# A nanobody against a Lactiplantibacillus extracellular protein

The target was an extracellular protein from the bacterium Lactiplantibacillus fabifermentans. The site addressed by the nanobody was largely polar, made of loops with neighboring strand and helix residues.

Target sequence: MRKRWWLLGLLVVILGLGWLGYDHIYLESDNHATQMIDTQLNTAVKSSHHTDLLKLAKDTKTEQFIRKIPKNAQFSETSGFQGGSKHDGLYVTAIDHHTIDLDVEQTGRTTWRVTKISVRS

Starting nanobody: EVQLAESGGGLVEPGGSLRLSCAASGRISKIFLMGWGRQAPGKQRELVATITSSRFPYYVDSVKGRFTISRDNAKNTVYLQMNSLKPEDTAVYYCNANFRDVDGRVPFSWGQGTQVTVSS

Computed backbone of the complex, before any changes:
Amino acid sequence: MRKRWWLLGLLVVILGLGWLGYDHIYLESDNHATQMIDTQLNTAVKSSHHTDLLKLAKDTKTEQFIRKIPKNAQFSETSGFQGGSKHDGLYVTAIDHHTIDLDVEQTGRTTWRVTKISVRS
Amino acid sequence: EVQLAESGGGLVEPGGSLRLSCAASGRISKIFLMGWGRQAPGKQRELVATITSSRFPYYVDSVKGRFTISRDNAKNTVYLQMNSLKPEDTAVYYCNANFRDVDGRVPFSWGQGTQVTVSS
Repeated sequence: MRKRWWLLGLLVVILGLGWLGYDHIYLESDNHATQMIDTQLNTAVKSSHHTDLLKLAKDTKTEQFIRKIPKNAQFSETSGFQGGSKHDGLYVTAIDHHTIDLDVEQTGRTTWRVTKISVRS
Repeated sequence: EVQLAESGGGLVEPGGSLRLSCAASGRISKIFLMGWGRQAPGKQRELVATITSSRFPYYVDSVKGRFTISRDNAKNTVYLQMNSLKPEDTAVYYCNANFRDVDGRVPFSWGQGTQVTVSS
């Protein structure tokens, strides 16, 4: 009976260490951030008339570009973190043969949100 | 798996020049973006310059007119020509590459960095 308590305690420690490793290796990683950003952008581009993308436009040049994006276009080639701060980080992606600069906020230890986009000239 | 090899860092006086190089090797189908970031002590890594596979460059404002990025697509190599260097440019410079692997994922890599020191 008491030896089974030690085995259960060891299992809990092993599972806890495994979760901490997953949490620090993947959930905080740039790969996870890039996947979240890519998903947000490709969800926004599917909105009617790209309305959710238009909300993110940093300037009028970018608004005009978004209105011309083909209906079936998708963001691809989303980069890892390029530089900046947790509150204003820089990422890069592409759509319709154009490079798009992304302003990204880290909203939590494992969460990121695209705040603005701008087309690179 | 991709390896990035930076070279060309060093110590230089203000107003001097350095040329950084970075070659990417490994299992690569296409590198769509290469670039340089830098990290000064106690700061987050900041963007310096990027260049697309079509060789369209981008520079942050602090380096425009002083730095020139270029790439050799055949060698998977990116270059950063740094002129008119200032003490504020002192940092570890990291190469990056954003590429598509054979599984359709878009992984990215950073090099180990090369130290650039500009001191009077």

All structures and binding outcomes here came from computation, not experiment. Numbering runs sequentially along each chain, without an antibody scheme.

The site took in the target's loop around Glu77 to Gly83, helical Asp30 and Asn31, strand residues including Leu90, Val92 and Thr99, and Arg120 near the chain's end. Each round made replacements in the parent, the best design up to that point.

## CDR3 and the target's Gly80 loop

Round 1 changed the nanobody's asparagine 98 to tyrosine. In CDR3, the third binding loop, Asn98 rested against target Ser79 and hydrogen-bonded to the backbone of Gly80. The variant ranked far worse than the parent and could not be placed reliably on the target. A bulky ring was probably a poor substitute for a small amide so close to the target's backbone.

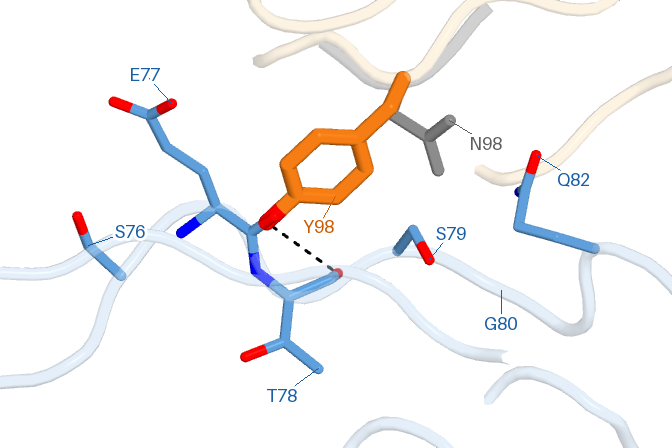
Asparagine 98 to tyrosine near target Ser79, Gly80 and Gln82, with the old side chain gray, the new one orange and target residues blue. The close-ups each come from a single predicted structure, whose polar contacts are dashed; the text follows the consensus of the predictions, so the two can differ.

Round 2 changed the same asparagine 98 to glutamate. This ranked worse, and its binding geometry was uncertain. Glutamate is polar, but its charged side chain cannot donate a hydrogen bond, which may have been what target Gly80 required.

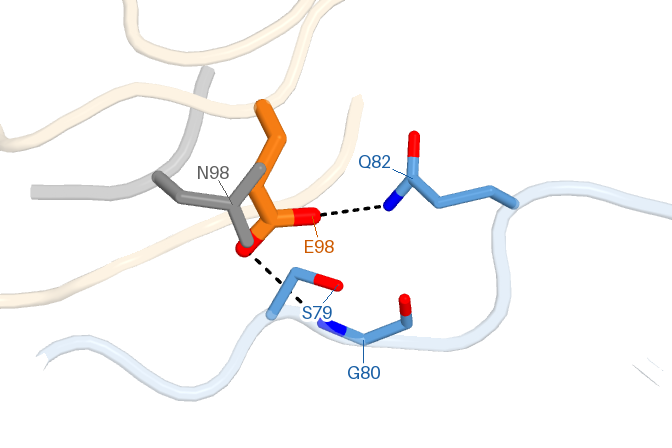
Asparagine 98 to glutamate, beside target Ser79, Gly80 and Gln82.

## Across the three binding loops

Round 3 paired phenylalanine 32 to tyrosine in CDR1 with tyrosine 58 to phenylalanine in CDR2. The original rings lay against target Glu77 and Arg120, respectively. The pair ranked worse. With no dependable model of the complex, the cost could not be assigned to either the added hydroxyl or the removed one.

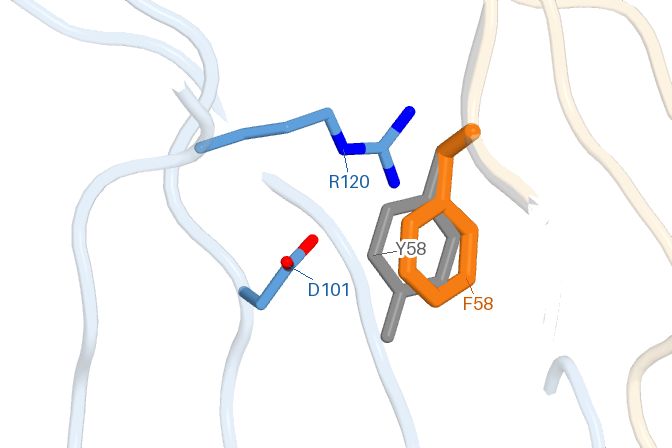
Tyrosine 58 to phenylalanine, overlaid on the parent's pose near target Asp101 and Arg120.

In round 4, the replacement was arginine 100 to glutamate, at a CDR3 position with no consistent target contact. The design ranked worse and had no clear placement. Contacts did not explain this, although reversing the charge near target Glu77 might have introduced repulsion.

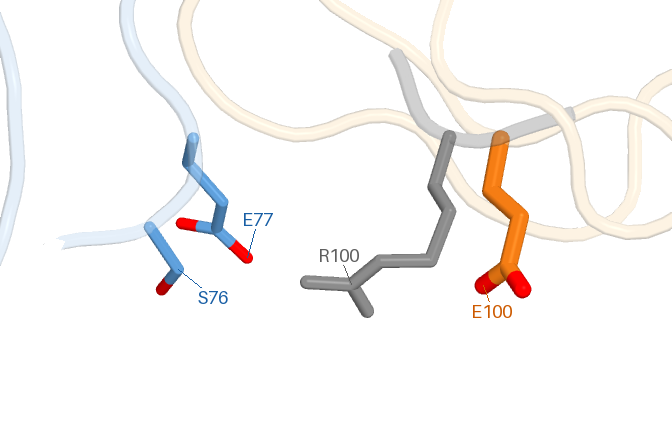
Arginine 100 to glutamate, overlaid on the parent's pose near target Ser76 and Glu77.

Round 5 took leucine 33 to alanine in CDR1, where the leucine leaned on target Val92. A far worse ranking followed, with no trustworthy pose. Alanine's methyl group was probably too short to cover one of the site's few hydrophobic residues.

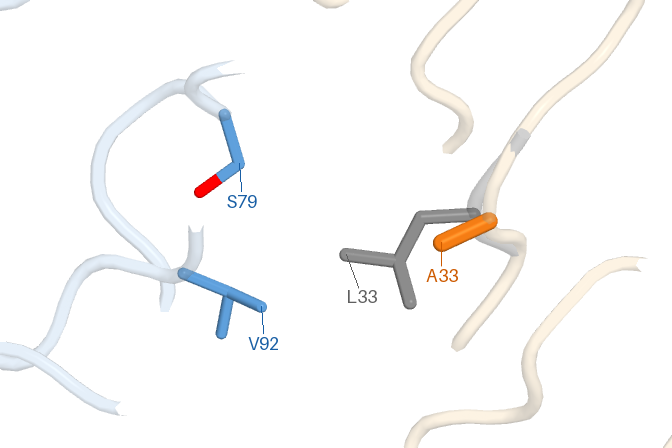
Leucine 33 to alanine, overlaid on the parent's pose near target Ser79 and Val92.

## CDR3 between helix and loop

Round 6 combined arginine 100 to leucine with phenylalanine 108 to tyrosine. Of these CDR3 residues, only Phe108 steadily touched the target, at Asp30 and Gly80. The combination ranked worse, and its contacts were unresolved. Either the lost positive charge or the extra hydroxyl could have been responsible.

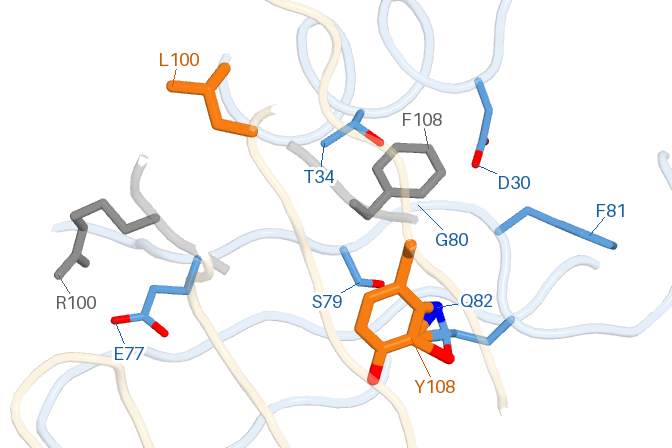
Arginine 100 to leucine and phenylalanine 108 to tyrosine, with target Asp30, Glu77 and Gly80.

Round 7 changed asparagine 96 to proline and arginine 100 to phenylalanine. Asn96, at the base of CDR3, hydrogen-bonded to target Gln82. This variant ranked far worse and found no convincing position. Proline may have distorted the loop, but its effect could not be separated from the loss of the arginine.

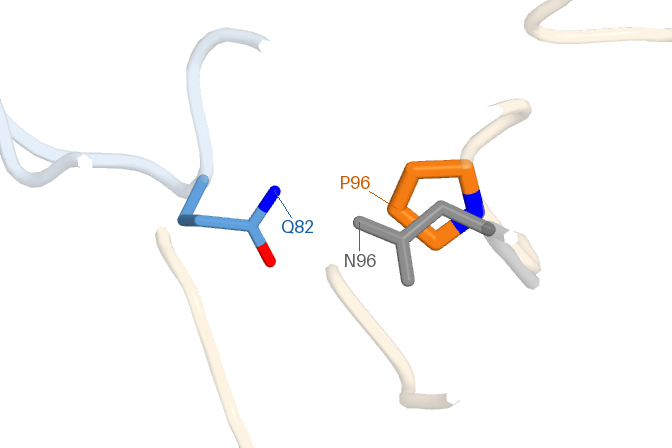
Asparagine 96 to proline, overlaid on the parent's pose near target Gln82.

Round 8 changed asparagine 98 to leucine, revisiting the contact with target Ser79 and Gly80. It ranked far worse, leaving no reliable structure to inspect. Leucine is close to asparagine in size but nonpolar, which suggested that the amide's hydrogen bonding mattered as well as its fit.

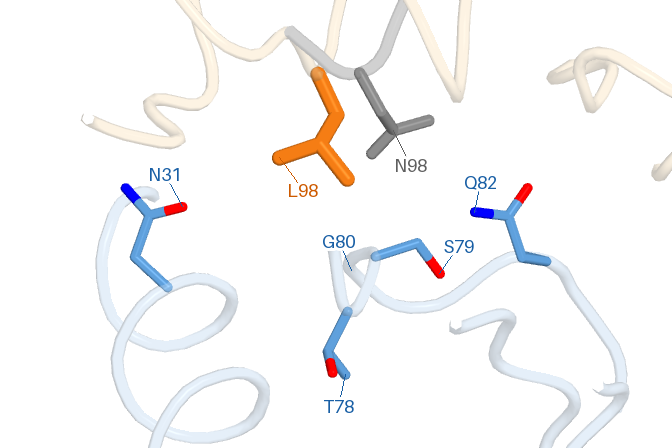
Asparagine 98 to leucine, with target Ser79, Gly80 and Gln82.

Round 9 changed phenylalanine 108 to lysine, removing the ring that sat against target Asp30 and Gly80. The design ranked better and became the parent. Lys108 hydrogen-bonded to the backbone of target Phe81, and the whole nanobody shifted. Its Phe32, Leu33 and Thr52 gained contacts with target Ser79, Gln82 and Thr99, respectively. Meanwhile, its Gln44 left target Gly84, and its Asn96 and Trp110 lost their contacts with Gln82. A flexible, positive side chain plausibly suited the polar surroundings of Asp30, though the new seating may have contributed too.

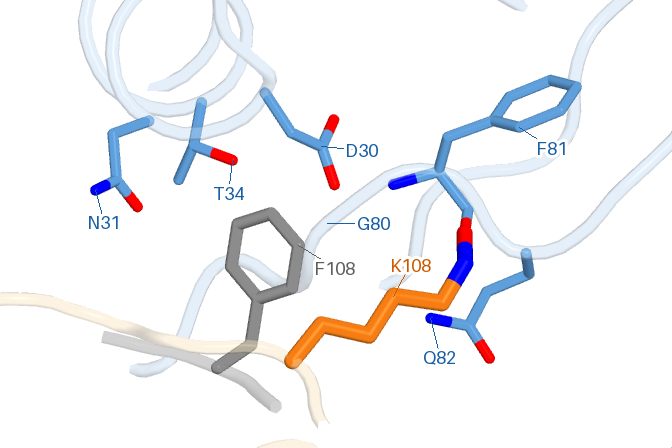
Phenylalanine 108 to lysine, with target Asp30, Asn31, Gly80 and Phe81.

## Contacts around Ser79 and Arg120

Round 10 introduced phenylalanine 32 to serine and tyrosine 58 to asparagine. In the new parent, Phe32 covered target Glu77, Thr78 and Ser79, while Tyr58 lay against Leu90 and Arg120. Together they ranked far worse, with no settled pose. Small polar groups probably could not replace the broad faces of the rings, though neither replacement was tested alone.

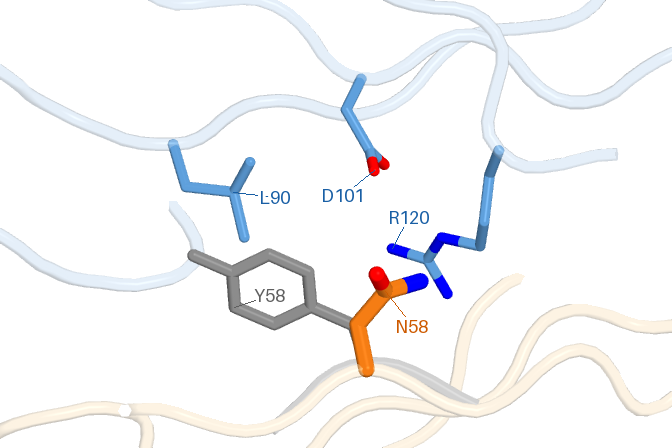
Tyrosine 58 to asparagine, overlaid on the parent's pose near target Leu90, Asp101 and Arg120.

Round 11 repeated asparagine 98 to tyrosine, now that Asn98 hydrogen-bonded to target Gln82 in addition to its Ser79 and Gly80 contacts. Again the ranking was far worse and the placement uncertain. The shifted interface apparently still depended on the compact amide.

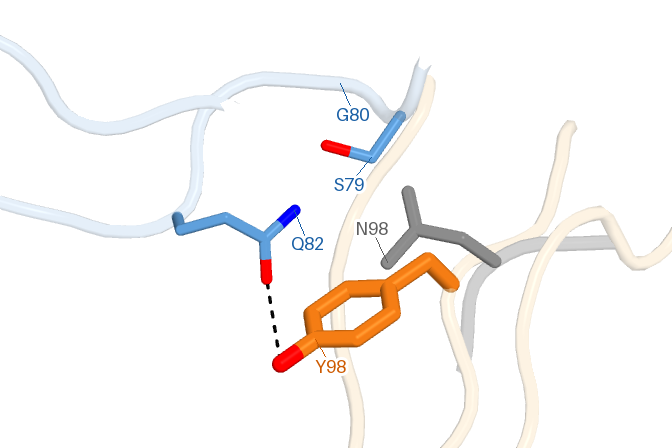
Asparagine 98 to tyrosine, beside target Ser79, Gly80 and Gln82.

## CDR2 and the target's Thr99 and Arg120

Round 12 joined phenylalanine 56 to leucine in CDR2 with proline 107 to glycine in CDR3. Phe56 touched target Arg120 and Ser121 and made a backbone hydrogen bond to Arg120, whereas Pro107 only grazed Asn31. The pair ranked better, and both were carried forward. Leu56 kept the backbone bond and the Ser121 contact. Gly107 made no lasting contact, but neighboring Lys108 gained a hydrogen bond to target Asn31. Glycine may have freed the loop to position that lysine, although the gain could equally have come from Leu56.

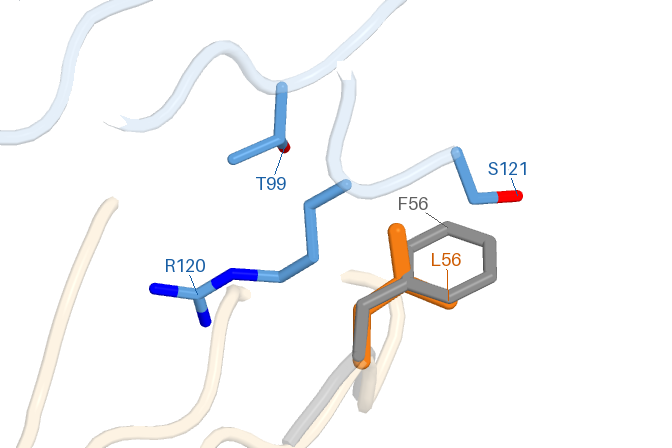
Phenylalanine 56 to leucine, with target Thr99, Arg120 and Ser121.

Round 13 changed threonine 52 to serine, where CDR2 met target Thr99. This ranked better and became the parent. Ser52 stayed against Thr99 and added a hydrogen bond to it. Dropping the methyl group likely let the hydroxyl turn toward its partner.

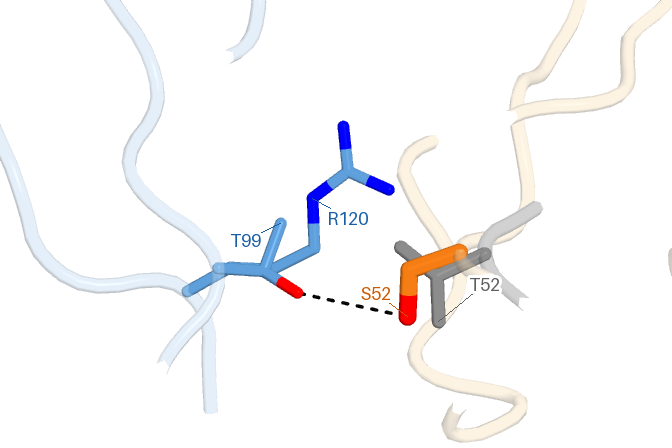
Threonine 52 to serine, with target Thr99 and Arg120.

Round 14 changed threonine 50 to alanine and tyrosine 58 to tryptophan, both in CDR2. Thr50 touched target Gln82 and hydrogen-bonded to Arg120, and Tyr58 contacted Leu90 and Arg120. The result ranked far worse, and no firm arrangement emerged. The missing threonine hydroxyl, crowding by the larger ring, or both could have disrupted the fit around Arg120.

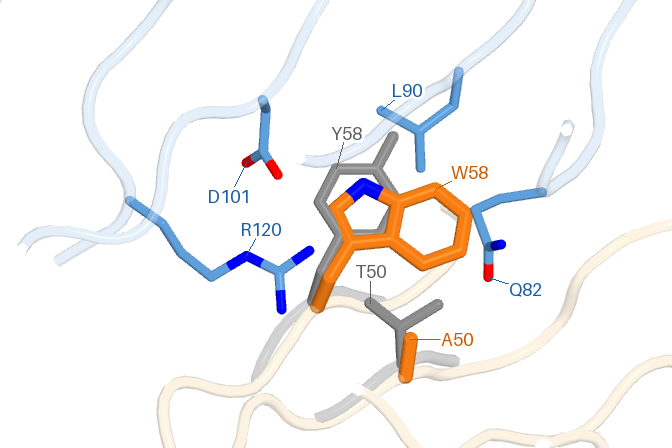
Threonine 50 to alanine and tyrosine 58 to tryptophan, overlaid on the parent's pose near target Gln82, Leu90 and Arg120.

## CDR1 and the target's Glu77

Round 15 took phenylalanine 32 to arginine, replacing the ring that spanned target Glu77 to Ser79. It ranked far worse. No credible pose showed the salt bridge that a nearby glutamate might have suggested. This stretch seemed to prefer a flat, nonpolar face, consistent with the earlier paired replacements involving tyrosine and serine.

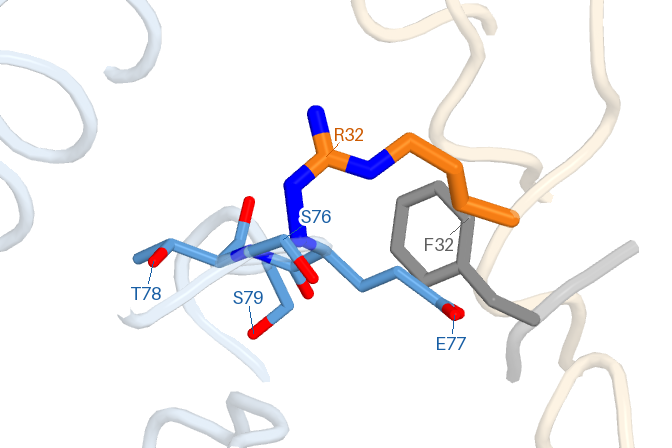
Phenylalanine 32 to arginine, with target Glu77, Thr78 and Ser79.

Round 16 combined lysine 30 to tyrosine in CDR1 with proline 57 to tyrosine in CDR2. Lys30 formed a salt bridge with target Glu77, while Pro57 just brushed Arg120. The variant ranked far worse, with its contacts undetermined. Losing the charge pair was a plausible cause, but removing the proline might also have reshaped CDR2.

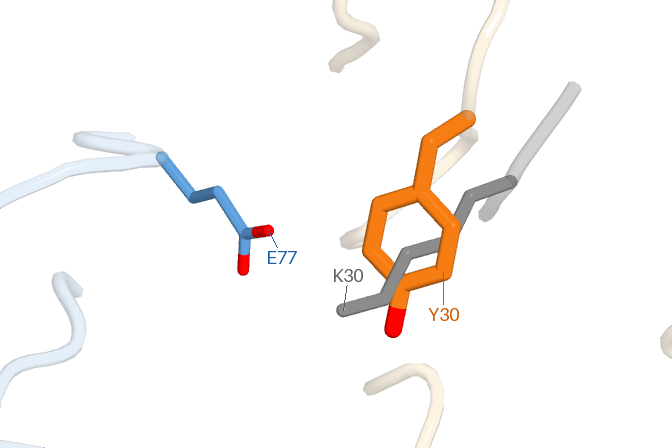
Lysine 30 to tyrosine, beside target Glu77.

## The whole interface

The best design came from round 13 and ranked far better than the start, with a confidently predicted interface. It carried threonine 52 to serine, phenylalanine 56 to leucine, proline 107 to glycine and phenylalanine 108 to lysine.

Final nanobody: EVQLAESGGGLVEPGGSLRLSCAASGRISKIFLMGWGRQAPGKQRELVATISSSRLPYYVDSVKGRFTISRDNAKNTVYLQMNSLKPEDTAVYYCNANFRDVDGRVGKSWGQGTQVTVSS

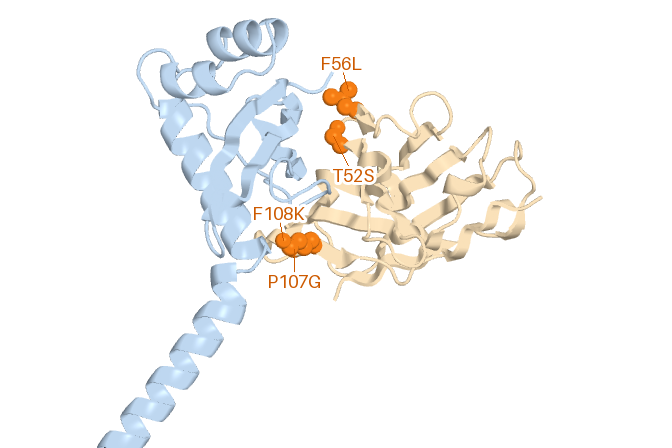
The final complex, with the target pale blue, the nanobody pale orange and side chains that differ from the start as orange spheres.

The predictions favored lysines facing the target's acids. In the final model, Lys30 formed a salt bridge with target Glu77, and Lys108 formed another with Asp30 while hydrogen-bonding to Asn31. They also favored compact polar side chains for hydrogen bonds: Asn98 to the target's Gly80 backbone, Thr50 to Arg120 and Ser52 to Thr99. Aromatic and hydrophobic residues supplied the packing, with Phe32 along target Glu77 to Ser79, Leu33 on Gln82 and Val92, framework Leu47 on Gln82, Leu56 on Arg120, and Tyr58 on Leu90 and Arg120.

The same predictions argued against a bulky, nonpolar or acidic residue at nanobody position 98, alanine at 33, arginine at 32 and glutamate at 100. Replacements at 30, 50, 57, 58 and 96 ranked poorly too, but were tried only in pairs, so the case for preserving each of those residues was less certain.